# Side-chain replacements in a minibinder against an archaeal KaiC-like protein

The target was a KaiC-like domain-containing protein from Archaea.

Target sequence: MANVLIDGLKERISNSITANQSIGILLPGSNYSEFVEAMFERIHDKPEEAWVYVTISKPYDTLVKQYGLLSELRNIRFIDCISRAAGITKTDPNVTFVESPTMLEKLGLEIMNIFKKVDEKTEKYLIIDSLTNLIIYNDPEIVTEFFYHIINRARAREIHTISLAIEDEGLESYLNRLIYLNDKILKVRDSFI

Starting minibinder: ERFFFDFDSEEDREEFLDYFRDSFKEYQNFPKDNPDDRPFLRFLLRLIESRFRRFFGLFLLHA

Here is the predicted structure of the unmutated complex.
Amino acid sequence: MANVLIDGLKERISNSITANQSIGILLPGSNYSEFVEAMFERIHDKPEEAWVYVTISKPYDTLVKQYGLLSELRNIRFIDCISRAAGITKTDPNVTFVESPTMLEKLGLEIMNIFKKVDEKTEKYLIIDSLTNLIIYNDPEIVTEFFYHIINRARAREIHTISLAIEDEGLESYLNRLIYLNDKILKVRDSFI
Amino acid sequence: ERFFFDFDSEEDREEFLDYFRDSFKEYQNFPKDNPDDRPFLRFLLRLIESRFRRFFGLFLLHA
Repeated sequence: MANVLIDGLKERISNSITANQSIGILLPGSNYSEFVEAMFERIHDKPEEAWVYVTISKPYDTLVKQYGLLSELRNIRFIDCISRAAGITKTDPNVTFVESPTMLEKLGLEIMNIFKKVDEKTEKYLIIDSLTNLIIYNDPEIVTEFFYHIINRARAREIHTISLAIEDEGLESYLNRLIYLNDKILKVRDSFI
Repeated sequence: ERFFFDFDSEEDREEFLDYFRDSFKEYQNFPKDNPDDRPFLRFLLRLIESRFRRFFGLFLLHA
């Protein structure tokens, strides 16, 4: 039954991501693990695509331990915005570390620098995990301006963006403003049926 | 606060300056030949400058 739910999420992800499209994912915290697993399975299915995964929610090491499939992926690079701030000094050639989730200027530059190295014909995808975490560490007005710029630069370079908004009772108004900057919004529910 | 440096600590002040230098160096090295990037680059520079001014403000309060 868990595999059936993951297959359903993967199919919706595949149907929702198209060229030159930004997607906001409104995601209950209880569905986070299932959604992220489905994302990694989708990435695995399309090895010709290039993916950049920005993690602010969890250290890269935590993602690797939770999702065994990550060790098999060859078409994804990570930008880890939380490990160094948490005192984790481990390195990985597949990971760019940003020293703090408050350093949006470095995050923005690293996103663009990674994609600059990707072949022009390759389909390019950016995941931001998550907008909720960005608002926790930064002024919401700054995050809104940052996210607006990221979407616009990604669209200009034909980079698909997928942005997670993990539901949070105290941040709902800010999350709604951010997620409506996307071209499409996908709302994930506990039942997903 | 949760990710703020302790500016009473010389070690934390030096670490902050290292992060600032790294960010500014990366900004300087980013290509500036595409004029469509200007609003984005101007925004990033504002963030870099804001971080630096915050550091100097806190440093002056402790000096």

All structures and binding effects described here were computed, and none was measured.

## Candidate 1: F43Y

F43, in the binder's second helix, lay against the target's E145, F146 and H149. With F43Y present, the binder's predicted hold on the target loosened sharply, and the starting design remained the best design so far. The variant could not be placed reliably on the target. Tyrosine adds only a hydroxyl, which may have lacked room or a hydrogen-bond partner here.

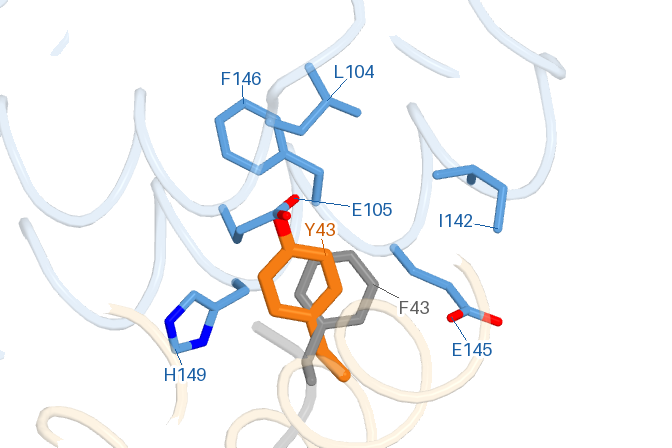
F43Y near the target's E145, F146 and H149, with the old side chain in gray, the new one in orange and target residues in blue. These views use one predicted model apiece and draw its polar contacts as dashes; the text counts only contacts that most of the models share.

## Candidate 2: E26M and L41H

E26, in the binder's first helix, touched the target's L109, hydrogen-bonded to N113 and sat against the similarly charged E110. L41, in the second helix, only grazed L109. The double variant was expected to bind more weakly than the best design so far. Its position on the target was uncertain. Methionine gives up glutamate's hydrogen bonding and histidine makes a greasy position more polar, so either could have been responsible.

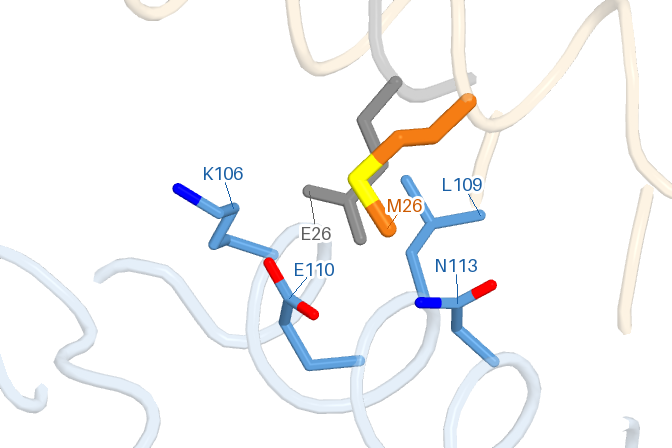
E26M beside the target's K106, L109, E110 and N113.

## Candidate 3: E26R and F43Y

E26R reversed the binder's charge next to the target's E110, while F43Y altered the ring beside F146 and H149. When both were made, modelled recognition of the target deteriorated greatly. No dependable arrangement emerged. Since F43Y alone had been very costly, this said little about arginine at position 26.

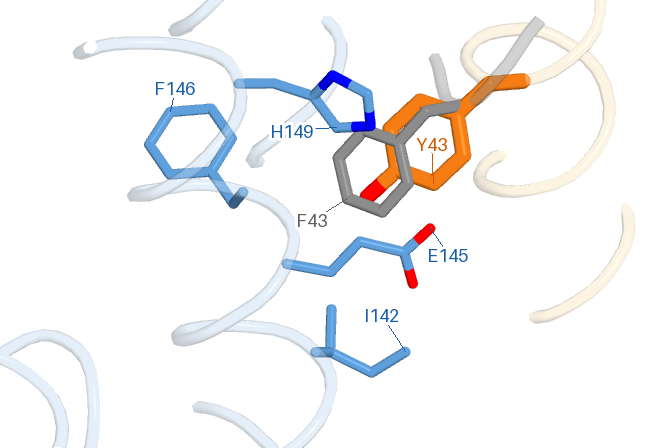
F43Y, laid onto the earlier design's pose, near the target's E145, F146 and H149.

## Candidate 4: F3L and P31G

Both replacements fell in binder loops. F3 had touched the target's I82, A85, P101 and Y137, and P31 had rested against K116. Judged against the best design so far, the variant's predicted hold was neither firmer nor looser, and it was not carried forward.

Neither new residue kept a lasting contact. Elsewhere, the binder's Y19 and Y27 gained hydrogen bonds to the target's E105, and Y27 settled against L109, while contacts with E99, M103 and I142 were lost. The two loop contacts were probably dispensable, or offset by these gains.

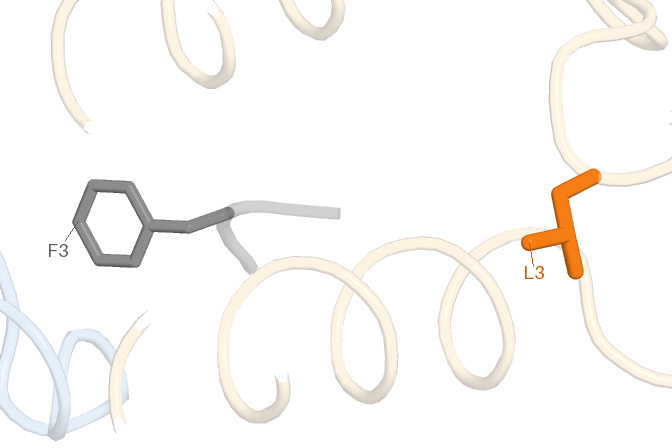
F3L, with the old binder laid onto the new pose and no target residue close enough to draw.

## Candidate 5: F43R

F43R put a flexible, positive side chain in place of the binder's ring against the target's E145, F146 and H149. Computed binding worsened greatly. Arginine might in principle pair with E145, but the model found no convincing complex. Together with F43Y, this suggested that the site favored a wholly nonpolar ring.

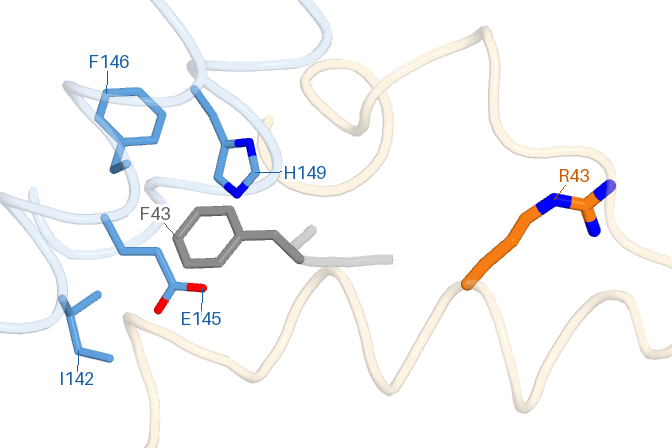
F43R, laid onto the earlier design's pose, near the target's E145, F146 and H149.

## Candidate 6: F40V

The binder's F40 reached from the second helix to the target's G108, M112, H149, I150 and R153. With F40V in place, the predicted grip became far looser. The variant's placement was unresolved. Valine is hydrophobic but short, and probably could not fill the space above G108, which has no side chain. It also suits helices less well.

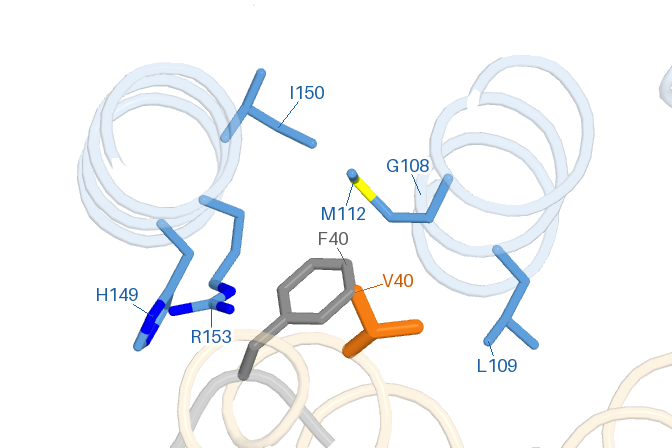
F40V, laid onto the earlier design's pose, among the target's G108, M112, H149, I150 and R153.

## Candidate 7: Y27W

Y27, in the binder's first helix, only brushed the target's L109. The Y27W variant was predicted to bind far more weakly than the best design so far. It had no trustworthy pose, and so light an original contact does not explain the loss. The larger ring may have crowded the interface or the binder's own fold.

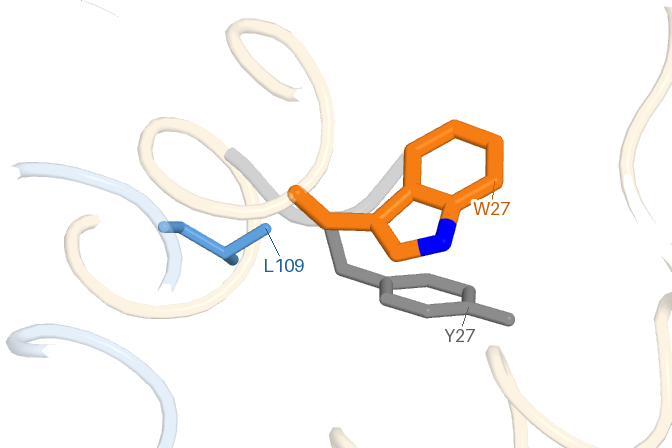
Y27W, laid onto the earlier design's pose, beside the target's L109.

## Candidate 8: I48D

I48, in the binder's second helix, leaned against the target's E105. Once I48D was made, predicted recognition deteriorated severely. The model could not settle on a bound position. Aspartate would remove nonpolar surface and bring a negative charge close to E105, both plausible causes.

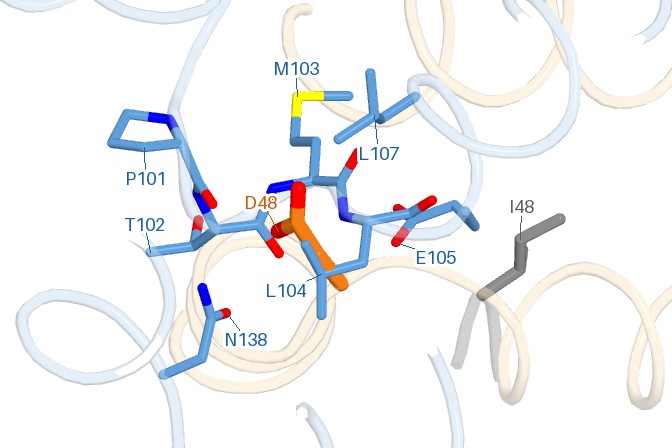
I48D, laid onto the earlier design's pose, near the target's M103, L104 and E105.

## Candidate 9: F30V and L47K

The binder's loop residue F30 covered the target's L109, M112 and N113, while L47 in the second helix met L104, E105 and I142. Against the best design so far, the double variant's modelled hold was far looser. No reliable complex was obtained. Shrinking the ring and placing a charge among hydrophobic neighbors could each have hurt, and their effects could not be separated.

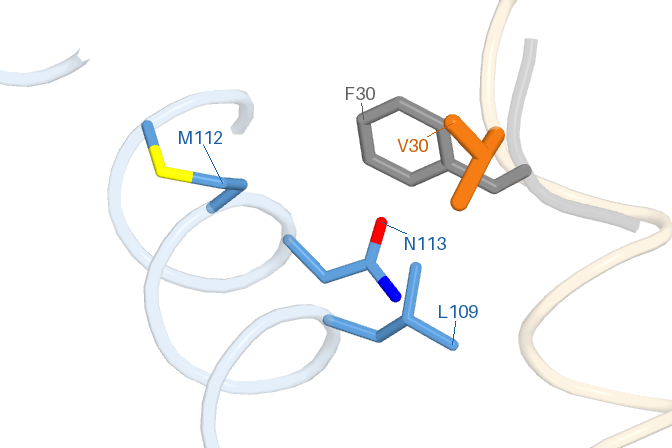
F30V, laid onto the earlier design's pose, near the target's L109, M112 and N113.

## Candidate 10: F30Y and L47H

F30Y added a hydroxyl to the binder's ring over the target's M112, and L47H put a polar ring in place of the leucine beside L104 and I142. The predicted consequence was worse binding. The pose was again doubtful. The decline was smaller than with valine and lysine, perhaps because this pair retained more bulk at position 30 and probably stayed uncharged at 47.

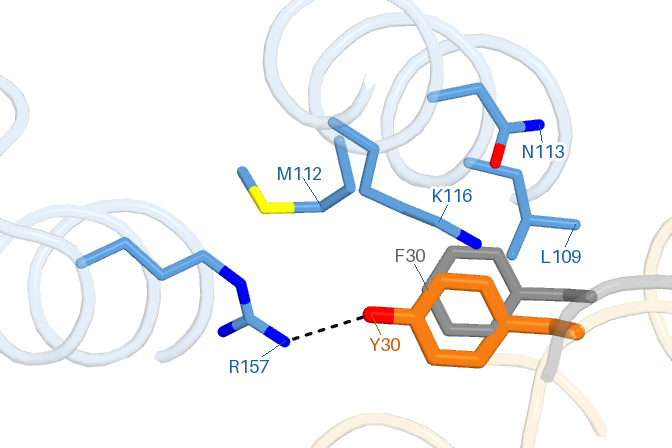
F30Y near the target's L109, M112, N113 and K116.

## Candidate 11: R51Q

R51, in the binder's second helix, hydrogen-bonded to the target's T102, including its backbone, touched M103 and formed a salt bridge with E105. With R51Q present, the computed hold loosened. The new contacts could not be established. Glutamine can hydrogen-bond, but it is shorter and neutral, so it probably could not reproduce that network.

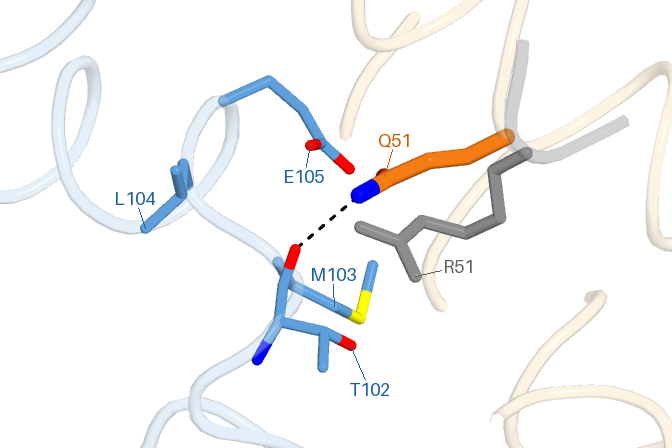
R51Q beside the target's T102, M103, L104 and E105.

## Candidate 12: E26W

E26W placed a large aromatic side chain where the binder's glutamate had met the target's L109, E110 and N113. This variant was expected to bind more weakly than the best design so far. Its placement remained unclear. Removing the negative charge was apparently not sufficient, and tryptophan may have been too bulky for this partly polar spot.

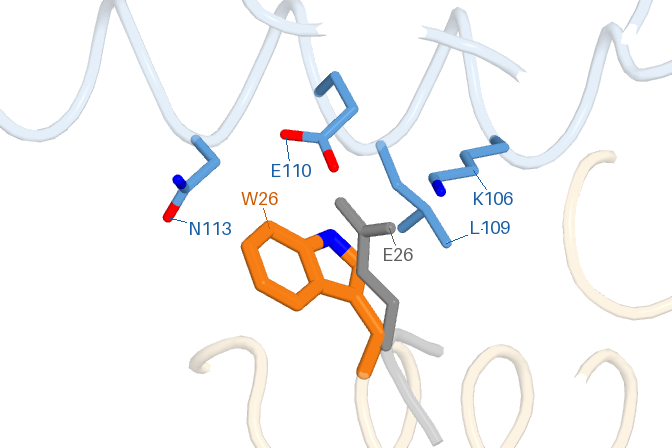
E26W beside the target's K106, L109, E110 and N113.

## Candidate 13: E26Q

E26Q exchanged the binder's acid, which lay by the target's L109 and E110 and hydrogen-bonded to N113, for an amide of nearly the same shape. When it was made, predicted recognition improved greatly, and the variant became the best design so far.

Q26 kept the L109 contact and hydrogen-bonded to E110 instead of N113. A repulsion had probably become an attraction without added bulk, which neither methionine nor tryptophan offered. Elsewhere, the binder's Y19 traded its contact with E99 for a hydrogen bond to E105, Y27 settled against L109, and D36 reached A156. F3 lost touch with Y137, and F30 with L109.

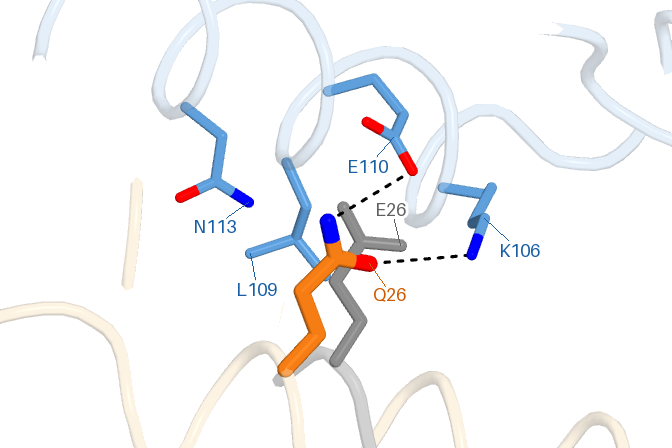
E26Q beside the target's K106, L109, E110 and N113.

## Candidate 14: Y27T

In the design now carrying E26Q, the binder's Y27 rested on the target's L109. Judged against that design, the Y27T variant's predicted hold was looser.

T27 still touched L109. The binder gained a contact between Y19 and E105 and a backbone hydrogen bond from N29 to K116, but P31 left K116 and R51 fitted less closely against E105. These shifts give no clear explanation. With tryptophan also unfavorable, tyrosine's size may simply have fitted best of the three.

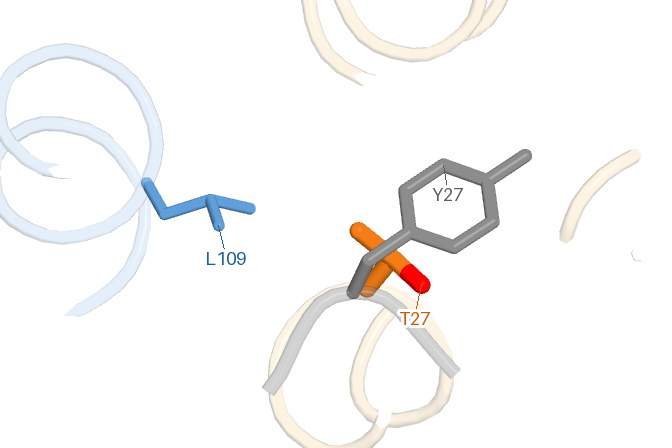
Y27T beside the target's L109.

## Candidate 15: F3L

By this stage the binder's loop residue F3 had no persistent contact with the target. With F3L alone, computed binding held about level, and the replacement was not kept. L3 made no lasting contact either, supporting the idea that this position contributed little.

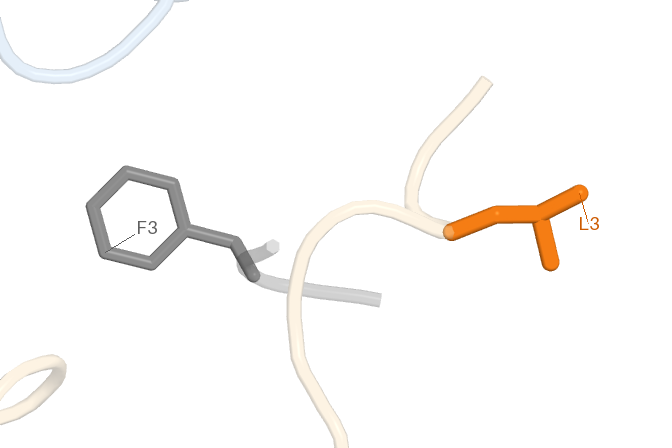
F3L, shown with the old binder laid onto the new pose, with no target residue near enough to draw.

## Candidate 16: E1M and S23I

E1, at the binder's N-terminus, had no regular contact with the target, and S23 in the first helix only skimmed K106 and L109. With both replacements present, the predicted hold tightened. This became the best design so far, with E26Q retained.

M1 stayed uninvolved, whereas I23 nestled against the target's E105, K106 and L109. Isoleucine could cover the leucine and the carbon stems of the two charged residues. That makes S23I the likelier contributor, although neither replacement was tried alone.

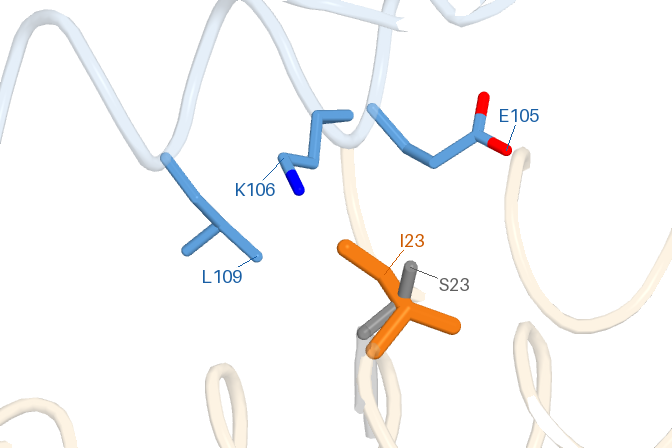
S23I against the target's E105, K106 and L109.

## Candidate 17: F40L

The binder's F40 now touched the target's G108, M112, F146, H149, I150 and R153. The F40L variant was expected to bind far more weakly than the best design so far. L40 retained only the H149 contact. As with valine, a smaller aliphatic side chain seemed unable to bridge the surfaces that the ring had joined.

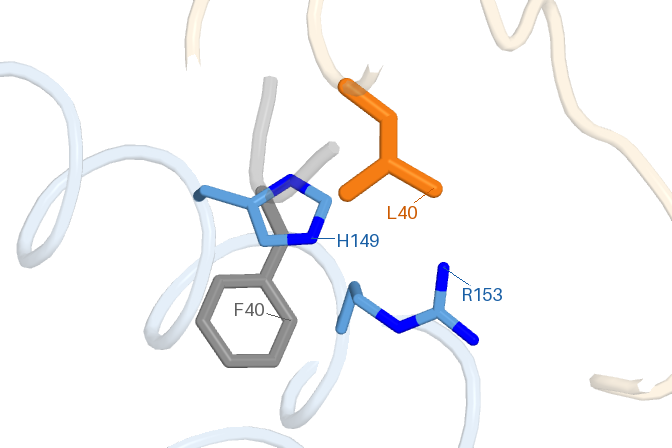
F40L, with the old binder laid onto the new pose, near the target's H149 and R153.

## Candidate 18: F30Y and F40L

The binder's F30 now lay over the target's M112, N113 and K116, while F40 sat between M112 and H149. When F30Y and F40L were made together, modelled recognition deteriorated sharply. No credible pose was found. F40L alone could account for this, leaving the effect of F30Y unknown.

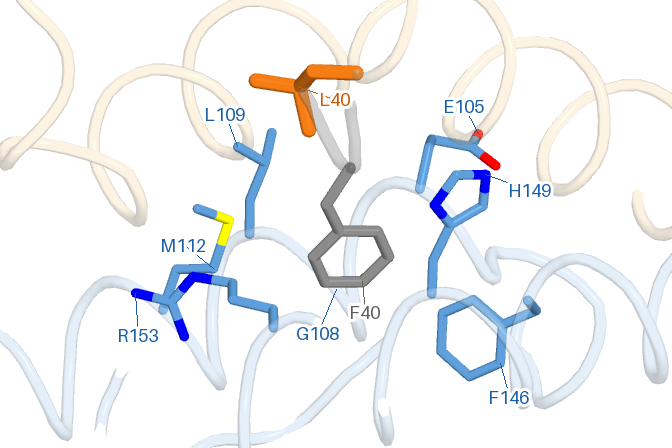
F40L, laid onto the earlier design's pose, near the target's G108, M112, F146, H149 and R153.

## The resulting design

The best design overall was candidate 16, carrying E1M, S23I and E26Q. It was predicted to bind far better than the starting design, and its interface was modelled with confidence.

Final sequence: MRFFFDFDSEEDREEFLDYFRDIFKQYQNFPKDNPDDRPFLRFLLRLIESRFRRFFGLFLLHA

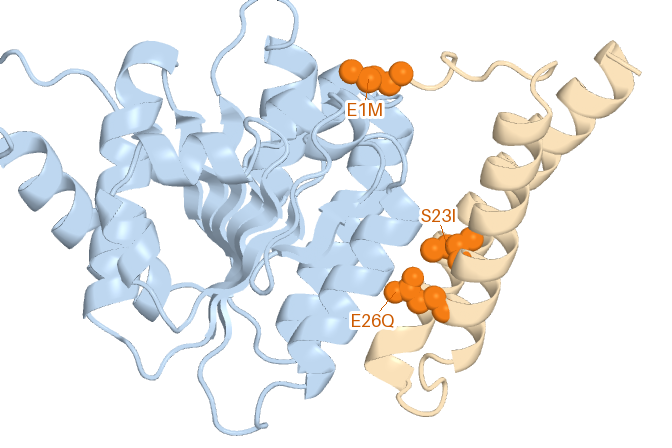
The whole final complex, with the target in pale blue, the binder in pale orange and side chains that differ from the start as orange spheres.

## What this target wants from a binder

The predictions favored a hydrophobic center on the binder's second helix. Phenylalanine was preferred at position 40, spanning the target's G108, M112, H149 and I150, and at 43, against F146 and H149. Isoleucine at 48 was preferred to aspartate. F30 and L47 also appeared worth keeping, though they were only ever changed alongside other residues.

Around that center, the models favored complementary polar groups: glutamine at binder position 26 facing the target's E110, and arginine at 51 engaging T102 and E105. Salt bridges from the binder's D37 to R153 and R157, and from R46 to E145, were present in the final model but untested. Over the target's L109, the predictions favored tyrosine at 27 and probably isoleucine at 23. Position 3 tolerated leucine.

The predictions argued against smaller side chains at 40, added polarity at 43, tryptophan at 26 or 27, and negative charges facing the target's E105 or E110.